# Reading the interface between a nanobody and a Staphylococcus VOC family protein

The target was a VOC family protein from Staphylococcus: MKFSPYLQLNGDTKEAIEFYENVFGARKLGVMTFGDIPTSPDFPLPPNVDHLVAHASIEIDGSTIMLADTFPGQPSEEGNLVIICITLDDKEQAHEIFEALAEDGQVEMPIAETSFSPAFGVVKDKFGVRFQIYTELNE

The starting binder was a nanobody (VHH) of 117 residues: QWQLVESGGGLVQAGGSLRLSCTASGFISDSVFVGWYRQTAGNEREWVAFILPQGRIFYADSVKGRFTISRDNAKNTVYLQMNSLKPEDTAVYYCAAFDWTDKKSSWGQGTPVTVSS

The two are predicted to dock like this:
Amino acid sequence: MKFSPYLQLNGDTKEAIEFYENVFGARKLGVMTFGDIPTSPDFPLPPNVDHLVAHASIEIDGSTIMLADTFPGQPSEEGNLVIICITLDDKEQAHEIFEALAEDGQVEMPIAETSFSPAFGVVKDKFGVRFQIYTELNE
Amino acid sequence: QWQLVESGGGLVQAGGSLRLSCTASGFISDSVFVGWYRQTAGNEREWVAFILPQGRIFYADSVKGRFTISRDNAKNTVYLQMNSLKPEDTAVYYCAAFDWTDKKSSWGQGTPVTVSS
């Protein structure tokens, strides 16, 4: 049994993948657009969707995130029930990742030392994805 | 290597129903999506319906509400339930599989469907 986040983005999945490659060092496992699906030129999928991501996966240090685009007229909505927790052991890296995620995003809890973490913060990135950064205590 | 075999085609009156089956000789994994296509005489092959690895389903506007695609992974089989058939649905129906990791496709031989008025 394995759990993976599946991000349903509103047309900017390609940009999000590039962003996560830069921020996390993510590696593409595969990217399929609707234009990659076998169709004929006379009978395309719904108009203007060939560039949208039908399914993609990225890997970050052994973890998998899946991504896809919604269709126009069927947008996903941002919620606050689920947060992706990033757990690491390097507070300088935690600050670098947090600052990169915060670019054009919304800081919900500024990254700082707490009683339980050398660097802890909560940020919503420019795609509306919420991350909690938790740096483990030195052992 | 797997192969796709369609079945369930035939002659049916307008307003009737048919269920097409596409059986793979090997395992259809979550890395493979499967679709139904059709080709009318003298025309290029058009997509009808497909199902993505994670269960997202898409229908061509011409069949939406009348056709239903489904998958049975235990049987390595994909179905197309075709209801409220019209003479315009007359075509050879093809099953296709696409492995999104290498973007290669495999096609079945086709199963003819004729809808009489």

The site combined target strands, carrying Y6, M32, H55 and M66, with a stretch running from the helical F34 and D36 through a loop to L45. The nanobody's three binding loops, CDR1 to CDR3, covered the strands and helix, while its framework lay along the target loop. Numbering is sequential along each chain and follows no antibody scheme. All structures and changes in binding were computed, not measured.

## CDR3 and CDR2 at the helix and strands

Step 1 changed K to R at position 103, in CDR3, where the lysine had formed a salt bridge with target D36. The edited binder was predicted to underperform the starting design. It could not be placed reliably on the target. Arginine kept the positive charge, so charge alone was apparently not enough.

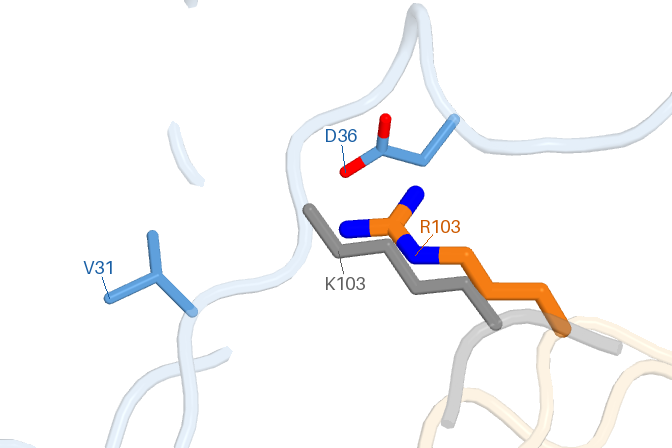
K to R at position 103, with the old side chain in gray, the new one in orange, and target V31 and D36 in blue. The close-ups each come from a single predicted structure, whose polar contacts are dashed; the text counts only contacts that most of the models share.

Step 2 changed R to K at position 56, in CDR2. The arginine had hydrogen-bonded to the backbone of target A54 and D69. The computed effect was unfavorable for binding, and the start remained the best design so far. No dependable pose emerged, but lysine may have lacked the reach and multiple hydrogen-bond donors of arginine.

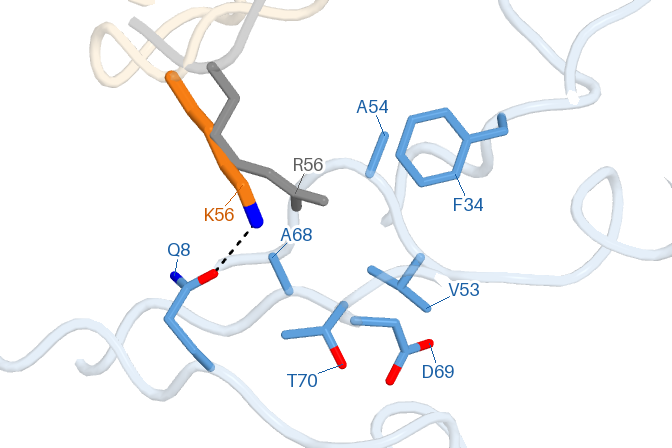
R to K at position 56, near target F34, A54 and D69.

Step 3 changed Q to M at position 54 and F to K at position 98. The CDR2 glutamine had rested against target Y6, H55 and M66, and the CDR3 phenylalanine against target M32, D36 and P38. In the prediction, this variant seemed to bind more strongly than the start, and it became the best design so far.

Binder M54 kept the same neighbors, and K98 hydrogen-bonded to the backbone of target D36. Binder L52 gained contact with target F34 as binder F50 lost it, and binder P53 reached target M32. Methionine plausibly suited its largely nonpolar surroundings better than an amide, although either edit could have supplied the gain.

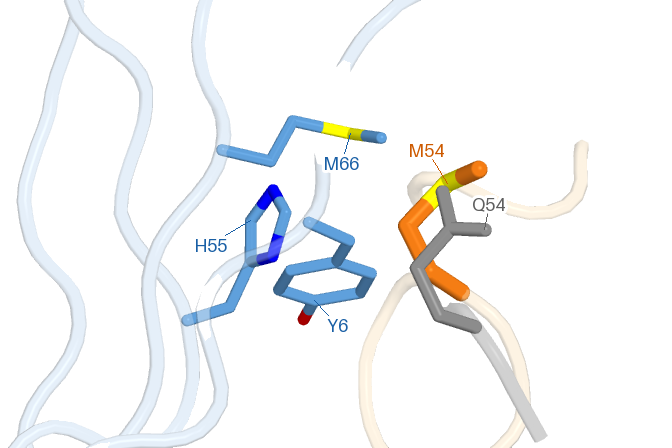
Q to M at position 54, against target Y6, H55 and M66.

## CDR2 and its neighbors around target F34 and H55

Step 4 changed R to I at position 56 and F to Y at position 58. The arginine had bonded to the backbone of target D69, and the phenylalanine had lain against target F34 and F71. On this prediction, the pair would make binding much weaker than in the best design so far. The pose was uncertain. Isoleucine cannot make a side-chain hydrogen bond, and tyrosine brought a hydroxyl toward nonpolar rings, so either might have hurt.

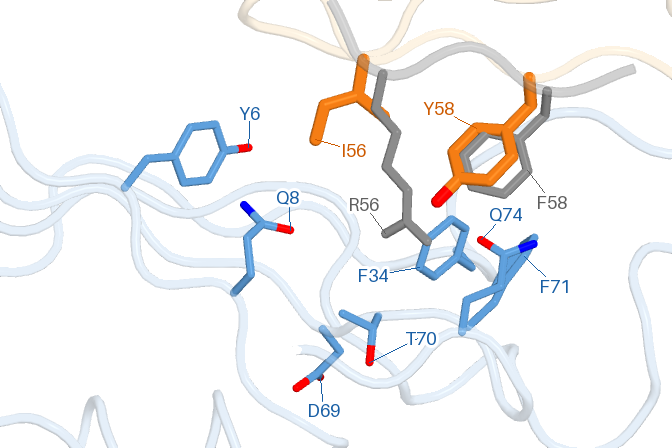
R to I at position 56 and F to Y at position 58, with target F34, D69 and F71.

Step 5 changed F to L at position 50 and R to K at position 56. The ring had touched target I37 and L45, while the arginine held the backbone of target D69. Predicted affinity fell sharply relative to the best design so far, and no trustworthy placement was found. Lysine had already been unfavorable alone, and the smaller leucine may also have covered less hydrophobic surface.

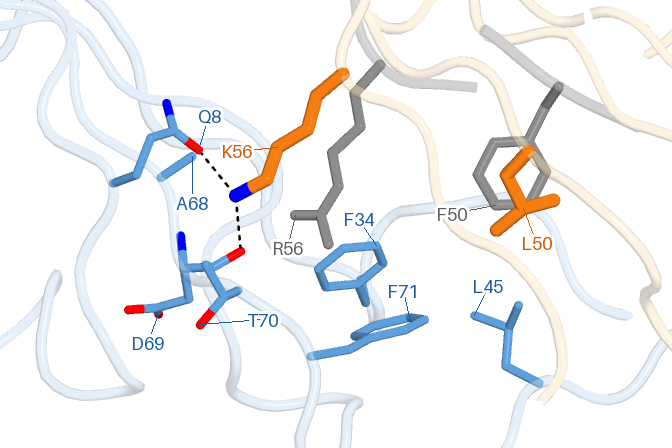
F to L at position 50 and R to K at position 56, with target F34, L45 and D69.

Step 6 changed M to L at position 54 and W to Y at position 100. The methionine had met target Y6, H55 and M66, and the CDR3 tryptophan had spread across target L29, G30, M32, H55, A56 and S57. Under these edits, the interface was expected to become weaker, and neither was kept.

Binder L54 no longer reached target Y6, and Y100 covered only target G30, M32 and H55. Binder E44 and P53 also lost their contacts with target S40 and M32, respectively. Thinner packing was a likely cause, though it could not be assigned to one edit.

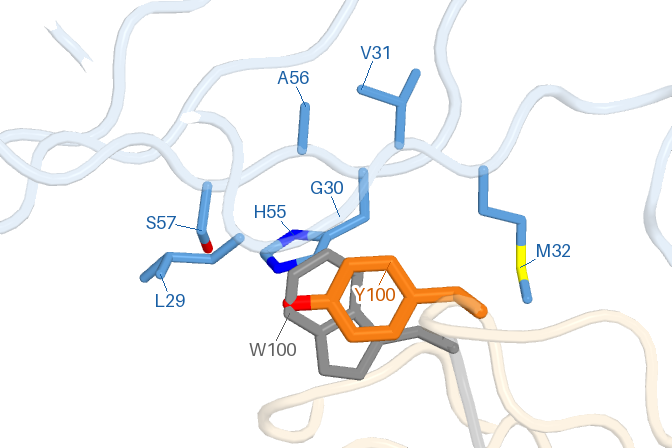
W to Y at position 100, over target L29 to M32 and H55 to S57.

Step 7 changed P to L at position 53 and R to G at position 56. The proline had sat against target M32 and H55, and the arginine had bonded to the backbone of target D69. This binder was predicted to fall far short of the best design so far. Its placement was unresolved. Removing a proline and adding a glycine could both have loosened CDR2, besides costing the arginine's hydrogen bond.

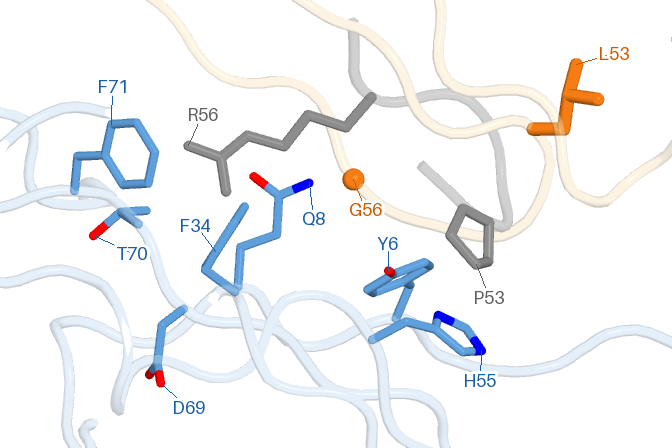
P to L at position 53 and R to G at position 56, with target Y6, H55 and D69.

Step 8 changed L to Y at position 52 and P to Q at position 53. The leucine had contacted target F34 and A54, and the proline target M32 and H55. The modelled effect on binding was strongly unfavorable. With no reliable structure, one could only suspect that larger, more polar side chains fitted this patch poorly.

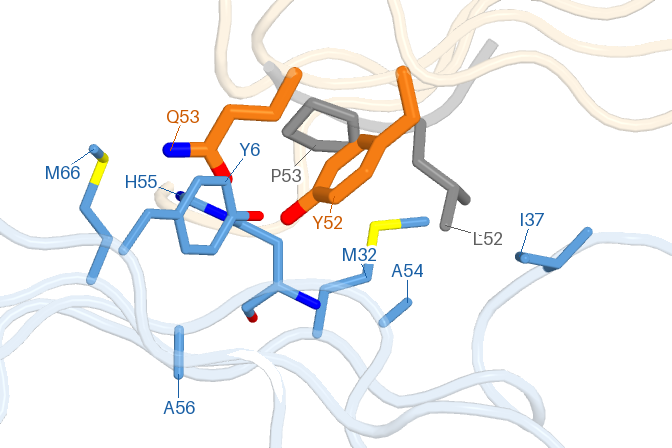
L to Y at position 52 and P to Q at position 53, laid onto the earlier design's pose beside target M32, A54 and H55.

Step 9 changed L to I at position 52 and F to N at position 58. Both old residues had touched target F34, with the leucine also meeting target A54 and the phenylalanine target F71. The variant appeared, by prediction, to bind far less strongly than the best design so far. Its contacts could not be established. Losing the ring, or moving a branch closer to the backbone, may have disturbed packing around target F34.

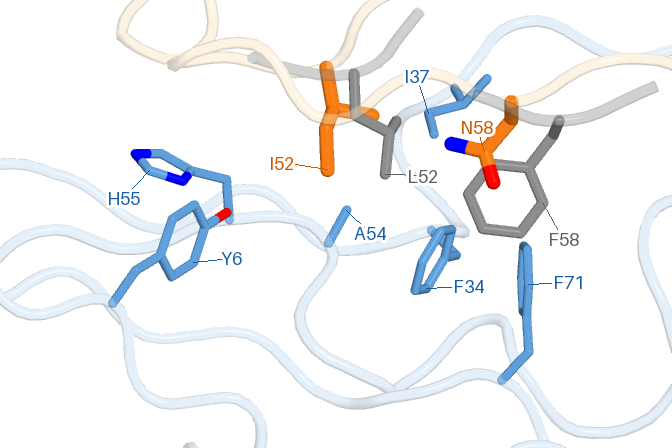
L to I at position 52 and F to N at position 58, with target F34, A54 and F71.

## The binding loops from the strands to target D36 and P38

Step 10 changed M to V at position 54 and K to N at position 103. The methionine had leaned on target Y6, H55 and M66, while the lysine by then only grazed target D36. The prediction was that these edits would weaken binding greatly. No pose was credible. Both replacements were shorter and may have fallen short of their partners, and asparagine also removed a charge.

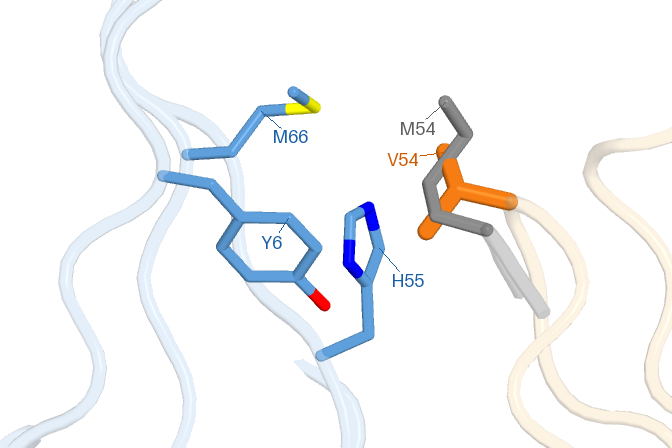
M to V at position 54, with target Y6, H55 and M66.

Step 11 changed F to Y at position 58 and S to R at position 105. The phenylalanine had contacted target F34 and F71, and the CDR3 serine had just brushed target P38. Computed affinity dropped far below that of the best design so far, without a reliable pose. The tyrosine, shared with step 4, was one suspect, but a long, charged side chain beside the target's proline was another.

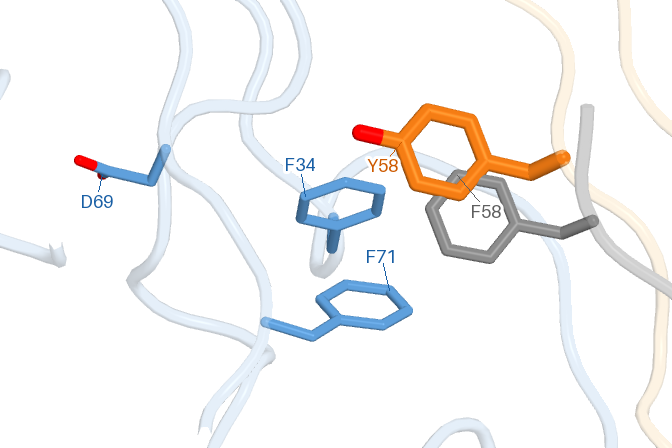
F to Y at position 58, with target F34, D69 and F71.

Step 12 changed F to R at position 58 and K to R at position 98. The ring had rested on target F34 and F71, and the lysine had bonded to the backbone of target D36. With this pair, the interface was expected to become much weaker. The binder's position was uncertain. A charge facing two phenylalanines seemed a poor match, though the edit at position 98 could have contributed.

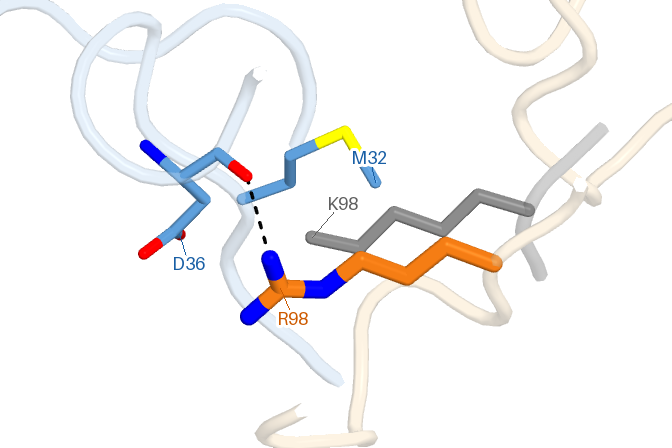
K to R at position 98, with target M32 and D36.

Step 13 changed F to L at position 33, in CDR1, where the ring had nestled among target M32, I37 and P38. The leucine binder was predicted to underperform the best design so far by a wide margin. It had no well-defined pose. Since leucine is also hydrophobic, the size or flat shape of the ring probably mattered.

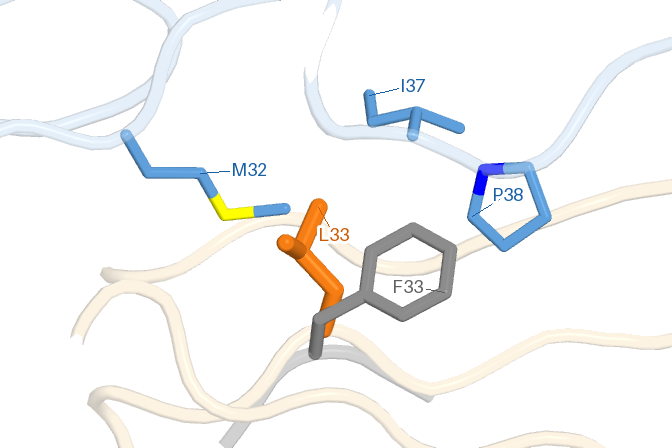
F to L at position 33, laid onto the earlier design's pose beside target M32, I37 and P38.

Step 14 changed K to H at position 103, where the lysine had made only glancing contact with target D36. The predicted effect was very unfavorable for binding, and the complex could not be modelled with confidence. Histidine is shorter and mostly uncharged, which may have reduced attraction to the aspartate, but so faint a contact did not explain so large a loss.

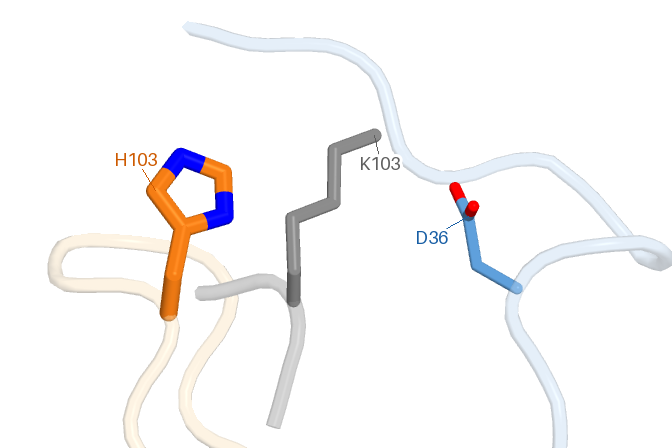
K to H at position 103, laid onto the earlier design's pose beside target D36.

Step 15 changed S to I at position 105, where the serine had scarcely reached target P38. As modelled, the variant seemed to bind far more strongly than the best design so far, and the edit was carried forward with those from step 3.

Binder I105 packed against target P38, while binder F33 gave up its contact with that residue. Proline presents a nonpolar ring, and a branched hydrocarbon probably covered it better than a small, polar serine could. Because this edit came alone, the gain could be assigned to it.

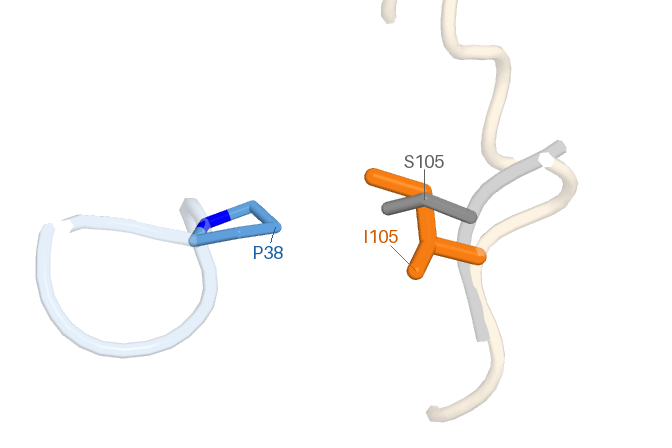
S to I at position 105, beside target P38.

## CDR3 over the strands and CDR2 at target F71

Step 16 changed K to M at position 98 and W to Y at position 100. The lysine by then only skimmed target D36, and the tryptophan covered target G30, M32, H55, A56 and S57. On this prediction, the pair would make binding stronger, and the variant became the best design so far.

Binder M98 settled against target M32. Binder Y100 kept the tryptophan's partners and added a hydrogen bond to target S57, and binder K103 regained its salt bridge with target D36. Any of these could have helped. The same tyrosine had been part of the unfavorable pair in step 6, without that hydrogen bond, so its value may have depended on the surrounding residues.

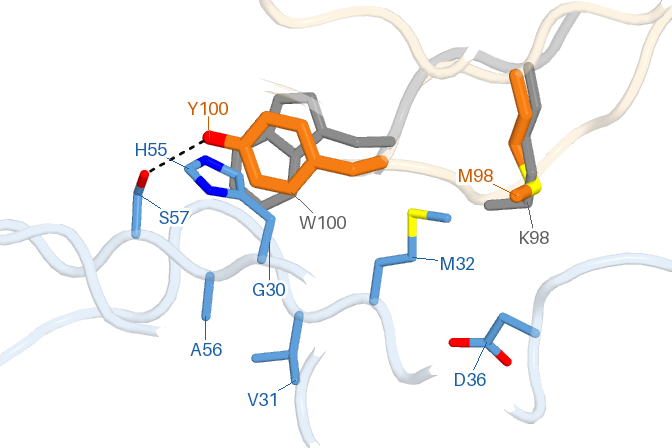
K to M at position 98 and W to Y at position 100, with target M32, D36, H55 and S57.

Step 17 changed F to T at position 58 and T to D at position 101. The phenylalanine had pressed against target F34 and F71, and the CDR3 threonine had lightly touched target L29 and G30. Predicted affinity decreased steeply relative to the best design so far, so both edits were dropped.

Binder T58 lost target F34 and hardly reached F71, and binder M54 lost target M66. Binder D101 stayed as peripheral as the threonine had been. Lost aromatic packing was the likelier cause, although a cost from the new charge could not be excluded.

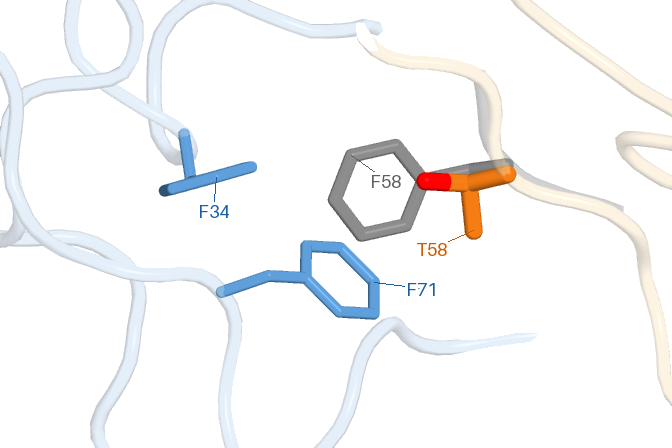
F to T at position 58, with target F34 and F71.

## The whole interface

The best design overall came from step 16. It differed from the start by Q to M at position 54, F to M at position 98, W to Y at position 100 and S to I at position 105. It was predicted to bind far better than the start, with a confidently modelled interface.

Its sequence was: QWQLVESGGGLVQAGGSLRLSCTASGFISDSVFVGWYRQTAGNEREWVAFILPMGRIFYADSVKGRFTISRDNAKNTVYLQMNSLKPEDTAVYYCAAMDYTDKKISWGQGTPVTVSS

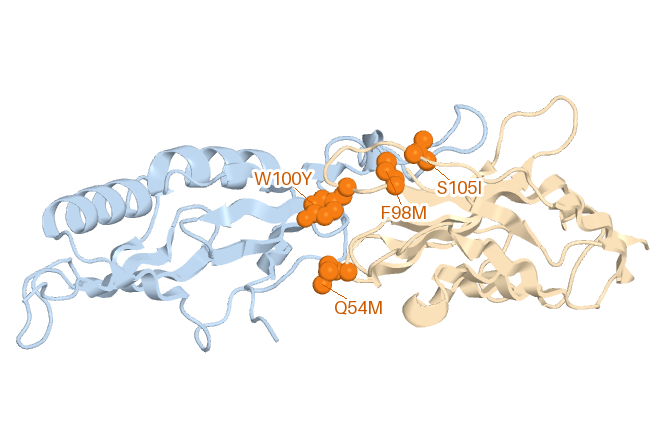
The final complex, with the target in pale blue, the binder in pale orange, and side chains that differ from the start as orange spheres.

The predictions favored a binder with well-fitted nonpolar side chains. The clearest cases were isoleucine at position 105, against target P38, and phenylalanine at position 33, against target M32 and I37. Paired edits gave less direct support to methionines at positions 54 and 98, tyrosine at position 100 within reach of target S57, and keeping binder F50, L52, P53 and F58. Every variant that replaced F58, the partner of target F34 and F71, fared far worse, though each carried another edit.

Among polar contacts, the predictions favored arginine at position 56 for the backbone of target D69, and lysine at position 103 for target D36. Framework residues Y37, E44 to W47 and W107 lined the target loop from P38 to L45, but were never varied. On this evidence, the things to avoid were shrinking the ring at position 33, putting polar or charged groups into CDR2's hydrophobic patch, and treating lysine and arginine as interchangeable.